Substitutions in a nanobody against a Sel1 repeat protein

The target is a Sel1 repeat family protein from a Gammaproteobacteria bacterium: MSAVAAPEQQVTVDLAGLQRNAQAGDRMAQYNLGVLCETGRHGVPMDKAEAVRWYRKSAEQGYENAQYNLGVLYLRGEGVEENREAALHWLGLAADQLNPAAISALEKLGVQKPDPDGE

The starting nanobody, numbered sequentially like the target, is: QVQLQESGGGLVQAGGSLRLSCAASGRTSSIRFMGWFRQAPGTEREFVAAITWSNGRTYYADSVKGRFTISIDKAKNTVYLQMNSLKPEDTAVYYCAAYIRRSTTSFRFYWGQGTQVTVSS

Here is the predicted structure of the unmutated complex.
């Protein structure tokens, strides 16, 4: 059973370079390292708490895929305590950038929750 | 507070084209993006395409990339979906949606009534 949430990288992973770039603040590198931590691939131990830490750094720099993944982890309580408000915050920022998974996630959350105040 | 009026659906042969329109009225200044979803019988509603209201950035589901084009006419408060090279699997009710987010936990989708698109083989 495979639970890959995002496409795997298709080329040889230079893990040391990725780690160096992530530590230097490259938001794509931070996102990619987060994915490896979340899935436990390419010699990286699976550690969802570490994935959350890398995703947060990337998401705080506006990287929409990290914002989406962080939002999902908060929604499910994986690697971080479940927190619906935090999930909606990060999913909303990703959706503002037209991240399609975030748009779909918010659409489904809106359908499942009543909206008591009509606008 | 946002009302959406769709048009343009119908029956078309595979390979054909249709153009859907969605006119928005009401408090349109609060819209972050507009887009299209679709739903075939027995399935969940799925995302098709979206366009940001402010700067016209677009995104498409993989299943429609290269065949569908979303566009906006701000003067008419209208979003369009040009659907080319239609396939039978595109058959669905197409819903226009407007997305508003006011705060961390306050978001809303407004929906049109849906327009049927049927693609015959």
């Amino acid at each position: 059973m495979s639970a890959v949430a995002a496409p795997e990288q298709q080329v040889t992973v230079d893990l040391a370079g990725l780690q160096r770039n992530a530590q230097a603040g490259d938001r794509m590198a931070q996102y990619n390292l987060g994915v490896l931590c979340e899935t436990g691939r390419h010699g990286v131990p699976m550690d969802k708490a570490e994935a959350v830490r890398w995703y947060r750094k990337s998401a705080e720099q506006g990287y929409e895929n990290a914002q989406y993944n962080l939002g999902v982890l908060y929604l499910r309580g994986e690697g971080v305590e479940e927190n619906r408000e935090a999930a909606l915050h990060w999913l909303g920022l990703a959706a503002d950038q037209l991240n399609p998974a975030a748009i779909s996630a918010l659409e489904k959350l809106g359908v499942q929750k009543p909206d008591p105040d009509g606008e | 507070q946002v009302q959406l009026q769709e048009s343009g659906g119908g029956l078309v042969q595979a390979g054909g084209s249709l153009r859907l329109s969605c006119a928005a009225s009401g408090r349109t200044s609060s819209i972050r993006f507009m887009g299209w979803f679709r739903q075939a019988p027995g399935t969940e509603r799925e995302f098709v395409a979206a366009i940001t209201w402010s700067n016209g950035r677009t995104y498409y589901a993989d299943s429609v990339k290269g065949r569908f084009t979303i566009s906006i006419d701000k003067a008419k408060n209208t979003v369009y979906l040009q659907m080319n090279s239609l396939k039978p699997e595109d058959t669905a009710v197409y819903y226009c949606a407007a997305y508003i987010r006011r705060s961390t936990t306050s978001f809303r989708f407004y929906w049109g009534q849906g327009t049927q698109v049927t693609v015959s083989s």

Each effect reported here comes from a computed assessment of a predicted interface, so neither structures nor outcomes are measured.

1. The first variant carries Y110P in the binder's CDR3, and predicted binding is reduced. The tyrosine only grazes target E119, yet with proline the nanobody cannot be placed reliably. So marginal a contact hardly explains the loss; proline, which restricts the backbone and lacks an amide hydrogen, may instead distort the base of the loop. The starting sequence remains the working design.

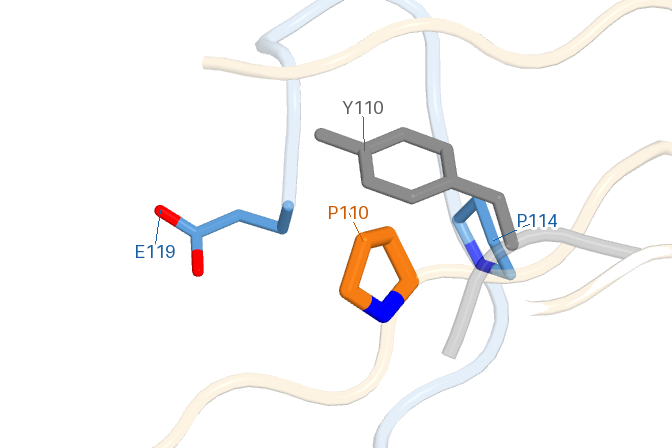
Y110P near target P114 and E119, with the old side chain in gray, the new one in orange and target residues in blue. Throughout, dashed lines are the polar contacts of just the one model drawn; the text follows the consensus of the predictions, so the two can differ.

2. Combining F33V in CDR1 with R101H and T104F in CDR3 greatly reduces predicted binding. In the working design, binder F33 lies against target A95, L98 and I103, binder R101 forms a salt bridge with target D96, and binder T104 rests on target H89. The variant has no dependable pose, and any of its substitutions could be responsible.

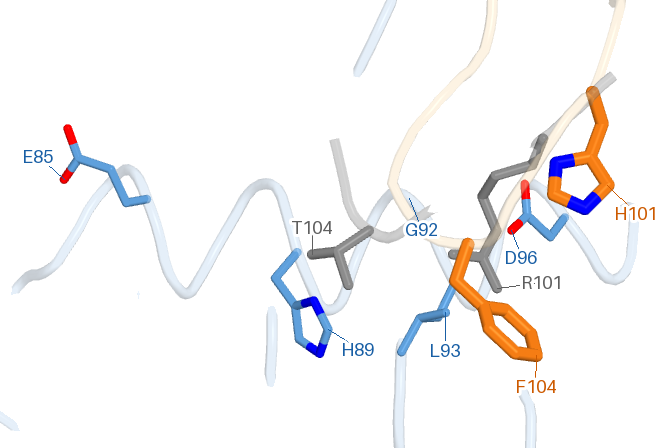
R101H and T104F beside target E85, H89, G92, L93 and D96.

3. With R101L alone, predicted binding is reduced. The arginine lies against target G92 and pairs with target D96. Leucine cannot supply that charge, which plausibly explains the loss, although its own placement is uncertain.

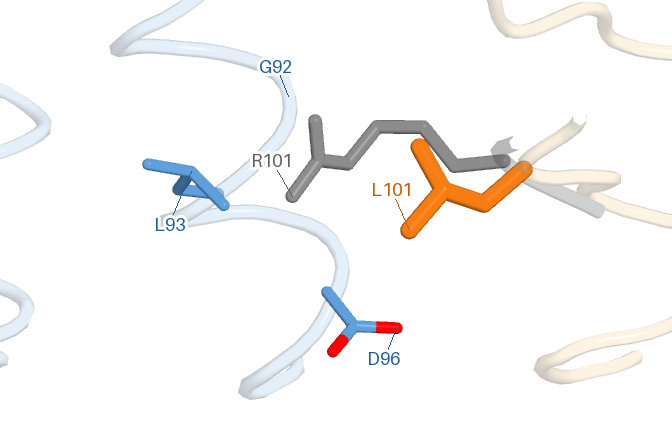
R101L with target G92, L93 and D96.

4. R32T in CDR1 together with T104P leaves predicted binding essentially unchanged. The new threonine sits more firmly against target D96 than the arginine does, and proline preserves the contact with target H89, while binder R108 loses its salt bridge to target D115. These changes may be minor or may cancel, and neither substitution is kept.

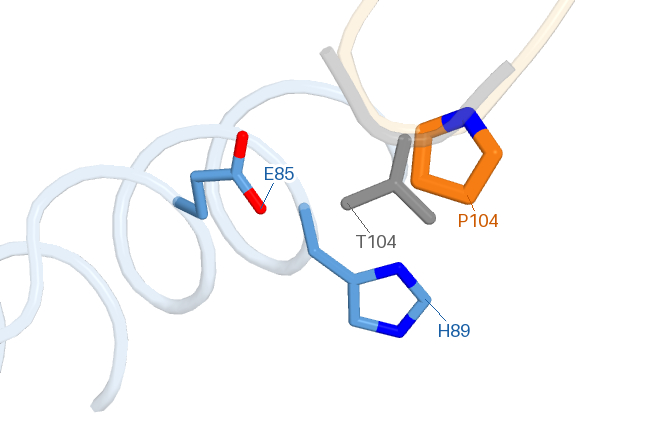
T104P next to target E85 and H89.

5. Y59R in CDR2 and T105N in CDR3 greatly improve predicted binding. Like the tyrosine, arginine lies against target L98 and P100, but it adds a salt bridge to target E64 and hydrogen bonds to the target backbone at Q97 and L98. Its aliphatic stem and charged tip seem well matched to this mixed surface. The asparagine only brushes target E85 and L88, where the threonine fits closely. The contacts point toward Y59R, though the effects are not separated, and both substitutions enter the working design.

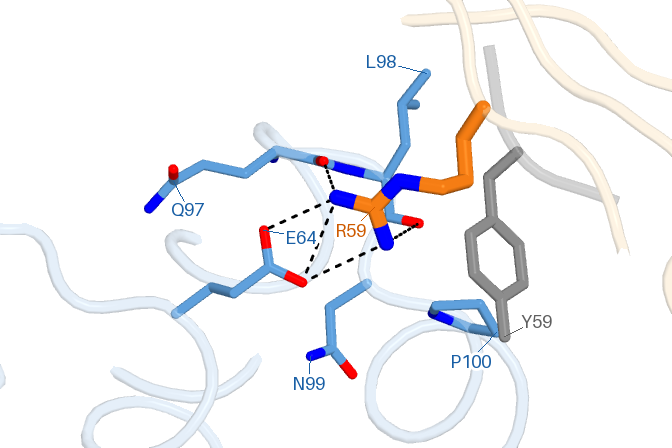
Y59R among target E64, Q97, L98, N99 and P100.

6. Replacing that arginine alone, R59L, reduces predicted binding. Leucine retains the nonpolar contacts with target L98 and P100 but gives up the salt bridge and backbone hydrogen bonds. New contacts elsewhere, including a hydrogen bond from binder R57 to the target Q97 backbone, do not compensate. This suggests that the polar tip matters, and binder R59 stays.

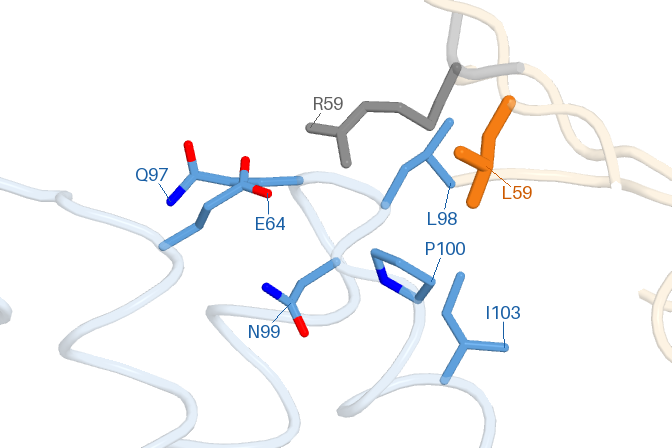
R59L with target E64, Q97, L98 and P100.

7. The next variant joins R57Y in CDR2 to Y99G and R102Q in CDR3, and predicted binding is reduced. Binder position 57 trades contact with target Q97 for a light touch on target L98, glycine leaves nothing to rest on target L106, and glutamine loses a faint contact with the target's acidic tail. Binder R59 also loses its hydrogen bond to target Q97, so several causes are possible.

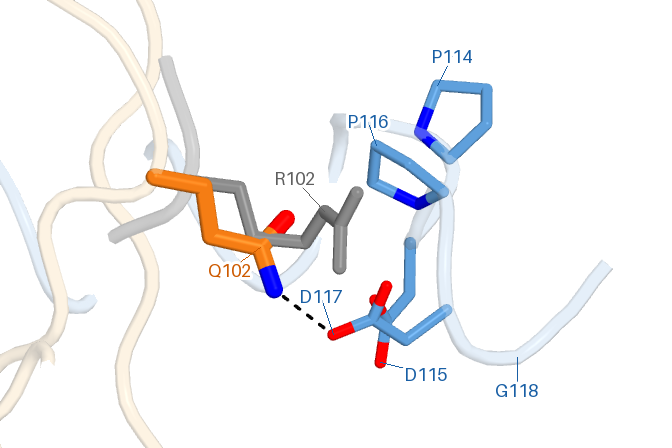
R102Q near the target stretch from P114 to G118.

8. When F33R is paired with F109L in CDR3, predicted binding is sharply reduced. Both phenylalanines contact target I103, with binder F33 also covering target A95 and L98, and binder F109 reaching target L106 and E107. A charge on this largely nonpolar patch could be costly, as could the lost rings, but no reliable pose is available to show which.

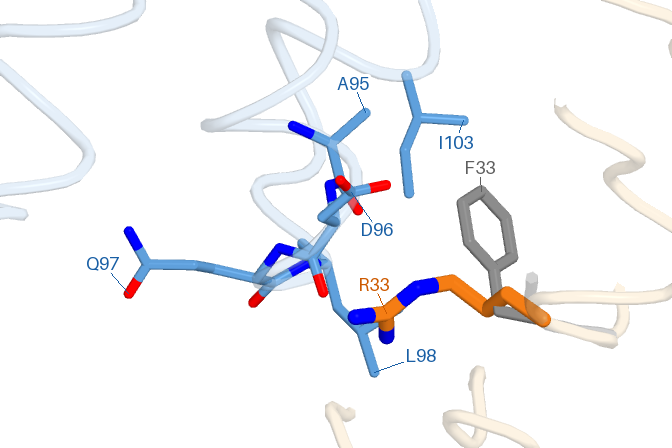
F33R, overlaid on the working design's pose, with target A95, D96, Q97, L98 and I103.

9. R57S, with I100M and R108Y in CDR3, leaves predicted binding about the same. Serine gives up the contact with target Q97, the new tyrosine meets target K113, and neither residue at binder position 100 engages the target steadily. These positions appear fairly tolerant, but the substitutions are not adopted.

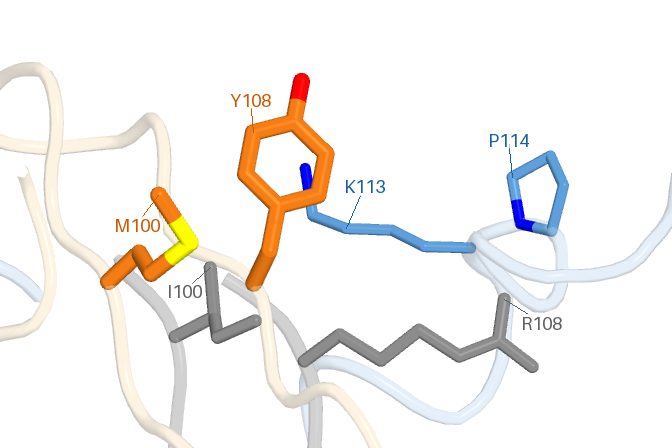
R108Y and I100M with target K113 and P114.

10. F33A plus F107P in CDR3 reduces predicted binding substantially. Alanine barely reaches target L98 and loses target A95 and I103, whereas proline still contacts target L88 and L106. Binder Y99 gains contacts with target G92, A95 and D96 without rescuing the variant. Losing the ring of binder F33 is a likely cause, although proline may also strain CDR3.

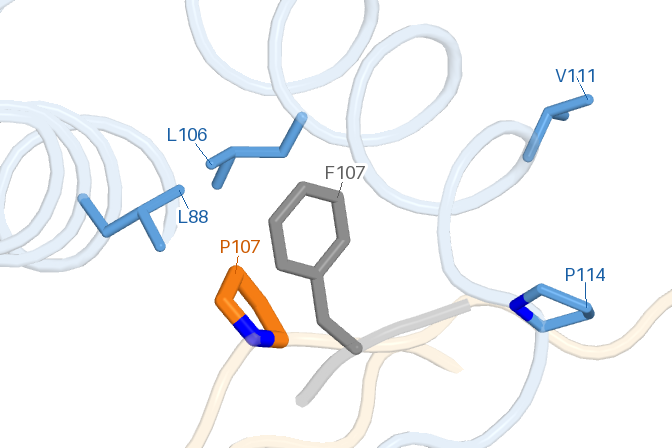
F107P beside target L88, L106, V111 and P114.

11. With F33P, I100D and R102K, predicted binding is again greatly reduced. Proline keeps target L98 but loses target A95 and I103; aspartate makes no stable contact, and lysine only skims target E119. Every replacement of binder F33 so far accompanies a large loss, which suggests that the ring matters, though none is tested alone.

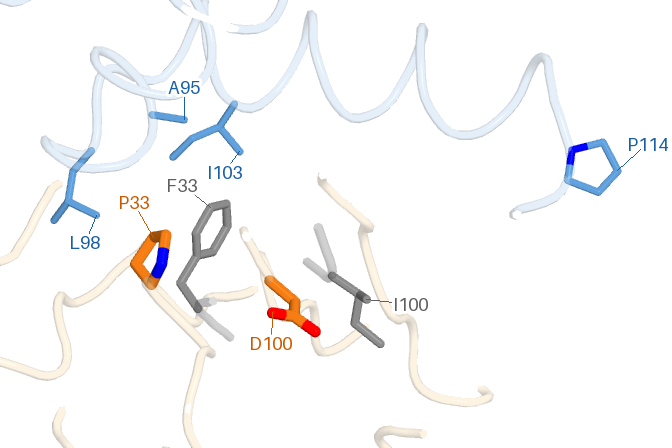
F33P and I100D with target A95, L98, I103 and P114.

12. The single substitution F107Y improves predicted binding. The ring still lies against target L88 and L106, and the residue now also contacts target G110 and hydrogen-bonds to the target backbone at L106 and G110. Backbone carbonyls near a helix end often lack partners, so the added hydroxyl probably finds one without sacrificing packing. F107Y joins the working design.

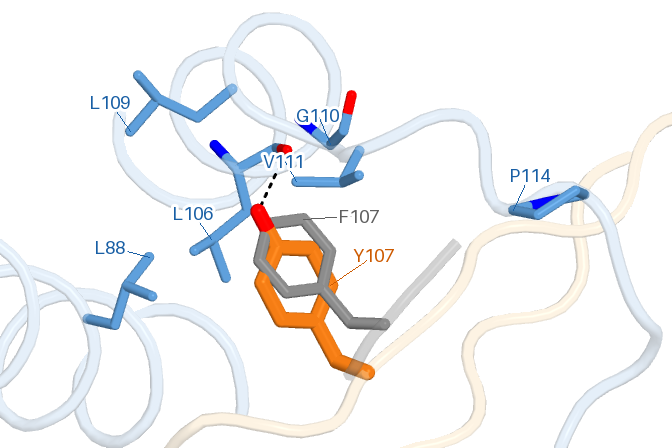
F107Y among target L88, L106, L109, G110 and V111.

13. A variant with R27N in CDR1, R59P and Y99L shows reduced predicted binding. Asparagine loses only a glancing contact with target E119, and leucine scarcely reaches target L106, on which the tyrosine rests. Proline keeps target L98 but none of the arginine's polar bonds. Binder R57 picks up bonds to target E64 and Q97, apparently too little to offset the losses.

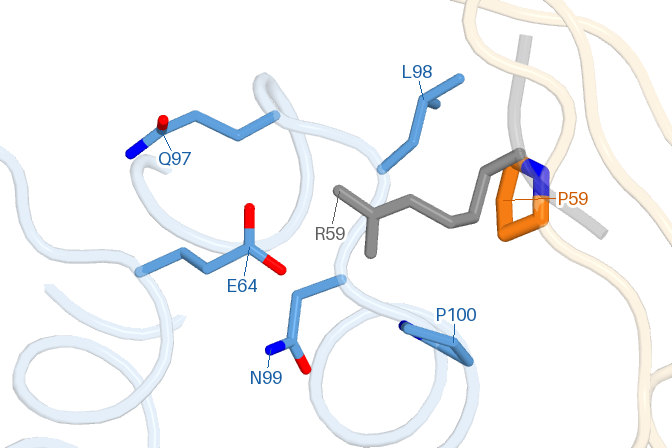
R59P beside target E64, Q97, L98, N99 and P100.

14. R32S, T104S and F109Y together improve predicted binding. Binder Y109 stays against target L106 and E107 and hydrogen-bonds to the backbone of target I103, while binder S104 gains a hydrogen bond to target H89. The salt bridge that binder R32 makes with target D96 at this stage disappears. The new hydrogen bonds may outweigh it, but no single substitution can take the credit, and all three are carried forward.

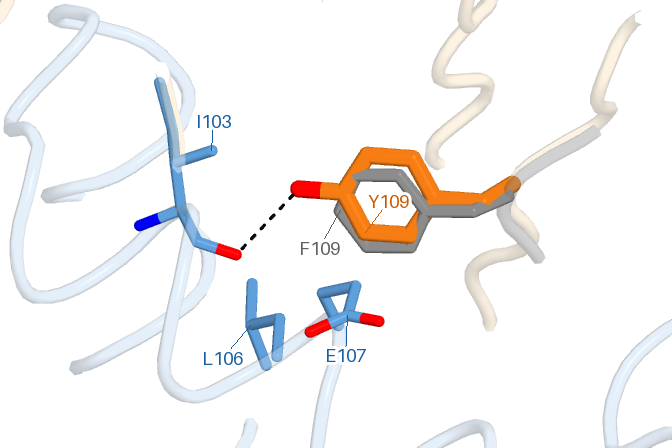
F109Y with target I103, L106 and E107.

15. After T52R and T58M in CDR2, predicted binding is effectively unchanged. Binder position 52 exchanges contact with target L98 for packing and a backbone hydrogen bond at target D96, and binder A50 also loses target L98. Methionine, like the threonine, only grazes that leucine. The trade appears even, and the working design stands.

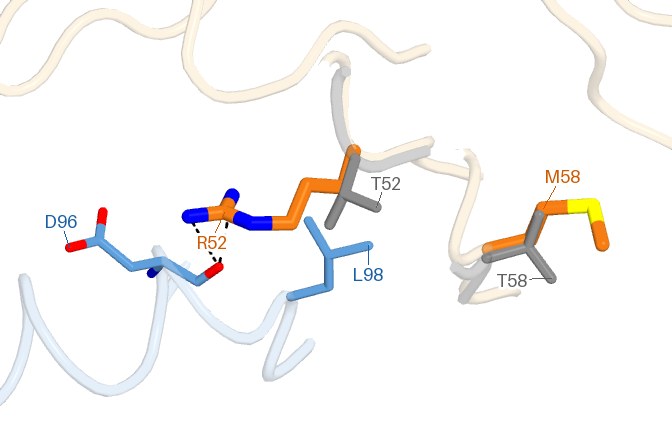
T52R and T58M near target D96 and L98.

16. A50R, also in CDR2, reduces predicted binding severely. The small alanine sits directly against target L98, and with arginine no trustworthy pose emerges. There is probably too little room for a long, charged side chain against this nonpolar surface.

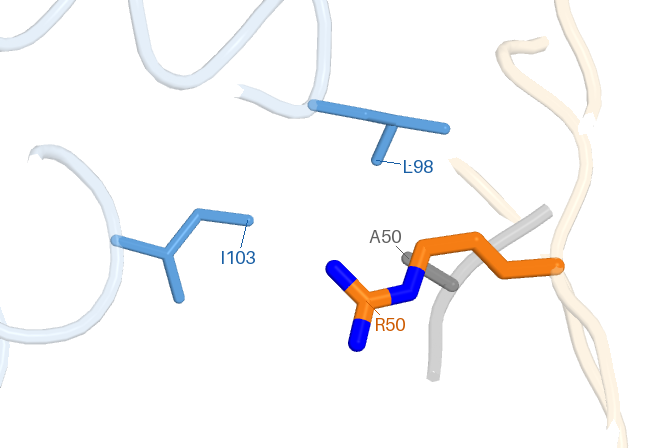
A50R beside target L98 and I103.

17. Y99L, Y107V and Y109F in combination leave predicted binding greatly reduced. Leucine loses target L106, valine only brushes target L88 and L106, and phenylalanine settles on target I103 and V111 as the whole pose shifts. The hydrogen bonds from binder Y107 and Y109 to the target backbone vanish. As a group, these tyrosines seem to hold CDR3 in register.

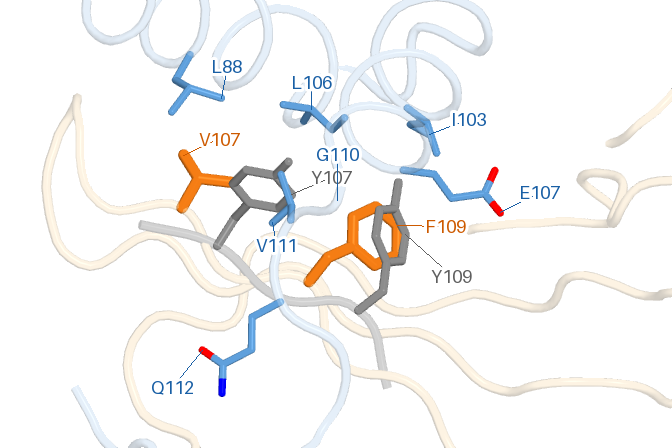
Y107V and Y109F with target L88, I103, L106, E107, G110 and V111.

18. With R102L, predicted binding is practically unchanged. Neither side chain makes a lasting contact with the target, which fits the neutral result, and the substitution is not kept.

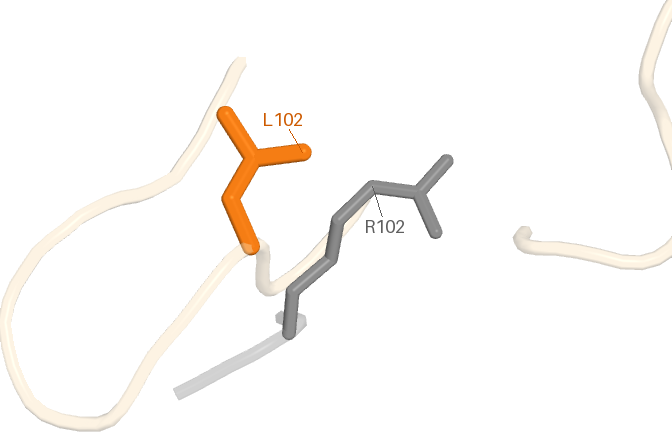
R102L, with no target residue near enough to be drawn.

The best design is variant 14, which carries R32S, Y59R, T104S, T105N, F107Y and F109Y. Its interface is modelled with confidence, and its predicted binding is greatly improved over the start.

Its sequence is: QVQLQESGGGLVQAGGSLRLSCAASGRTSSISFMGWFRQAPGTEREFVAAITWSNGRTRYADSVKGRFTISIDKAKNTVYLQMNSLKPEDTAVYYCAAYIRRSSNSYRYYWGQGTQVTVSS

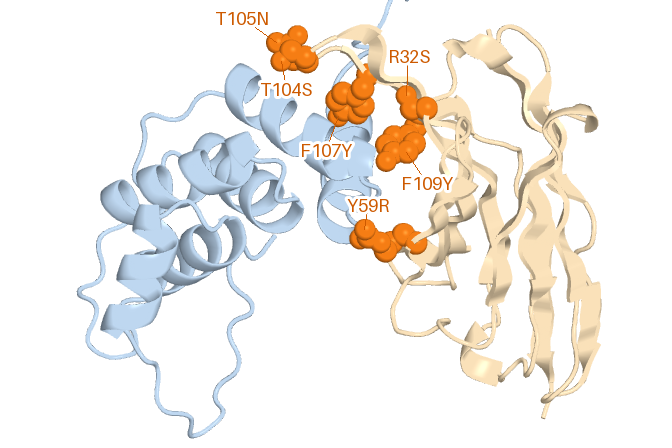
The final complex, with the target in pale blue, the binder in pale orange and side chains that differ from the start as orange spheres.

The predictions favor a binder that covers the target's nonpolar surface at L88, L98, P100, I103 and L106 with aromatic rings. Binder F33, F37, F47, Y99, Y107 and Y109 provide these, while a small residue at binder position 50 fits against target L98.

They also favor polar bonds added without loss of packing. Arginine at binder position 59 reaches target E64 and the nearby backbone, and tyrosine at binder position 107 bonds to the target backbone at L106 and G110. Binder Y109 and S104 follow the same pattern, though they are supported only as part of a group. Charge pairing completes the interface: binder R101 meets target D96, and the untested framework residues E44 and R45 meet target K108 and E107, respectively.

The changes to avoid, according to the predictions, are a bulky charged residue at binder position 50, leucine in place of binder R59 or R101, proline at binder position 110 and, on the evidence of combined substitutions, removal of binder F33 or the CDR3 tyrosines that contact the target. Changes at binder positions 58, 100 and 102, which scarcely meet the target, show no sign of a predicted gain.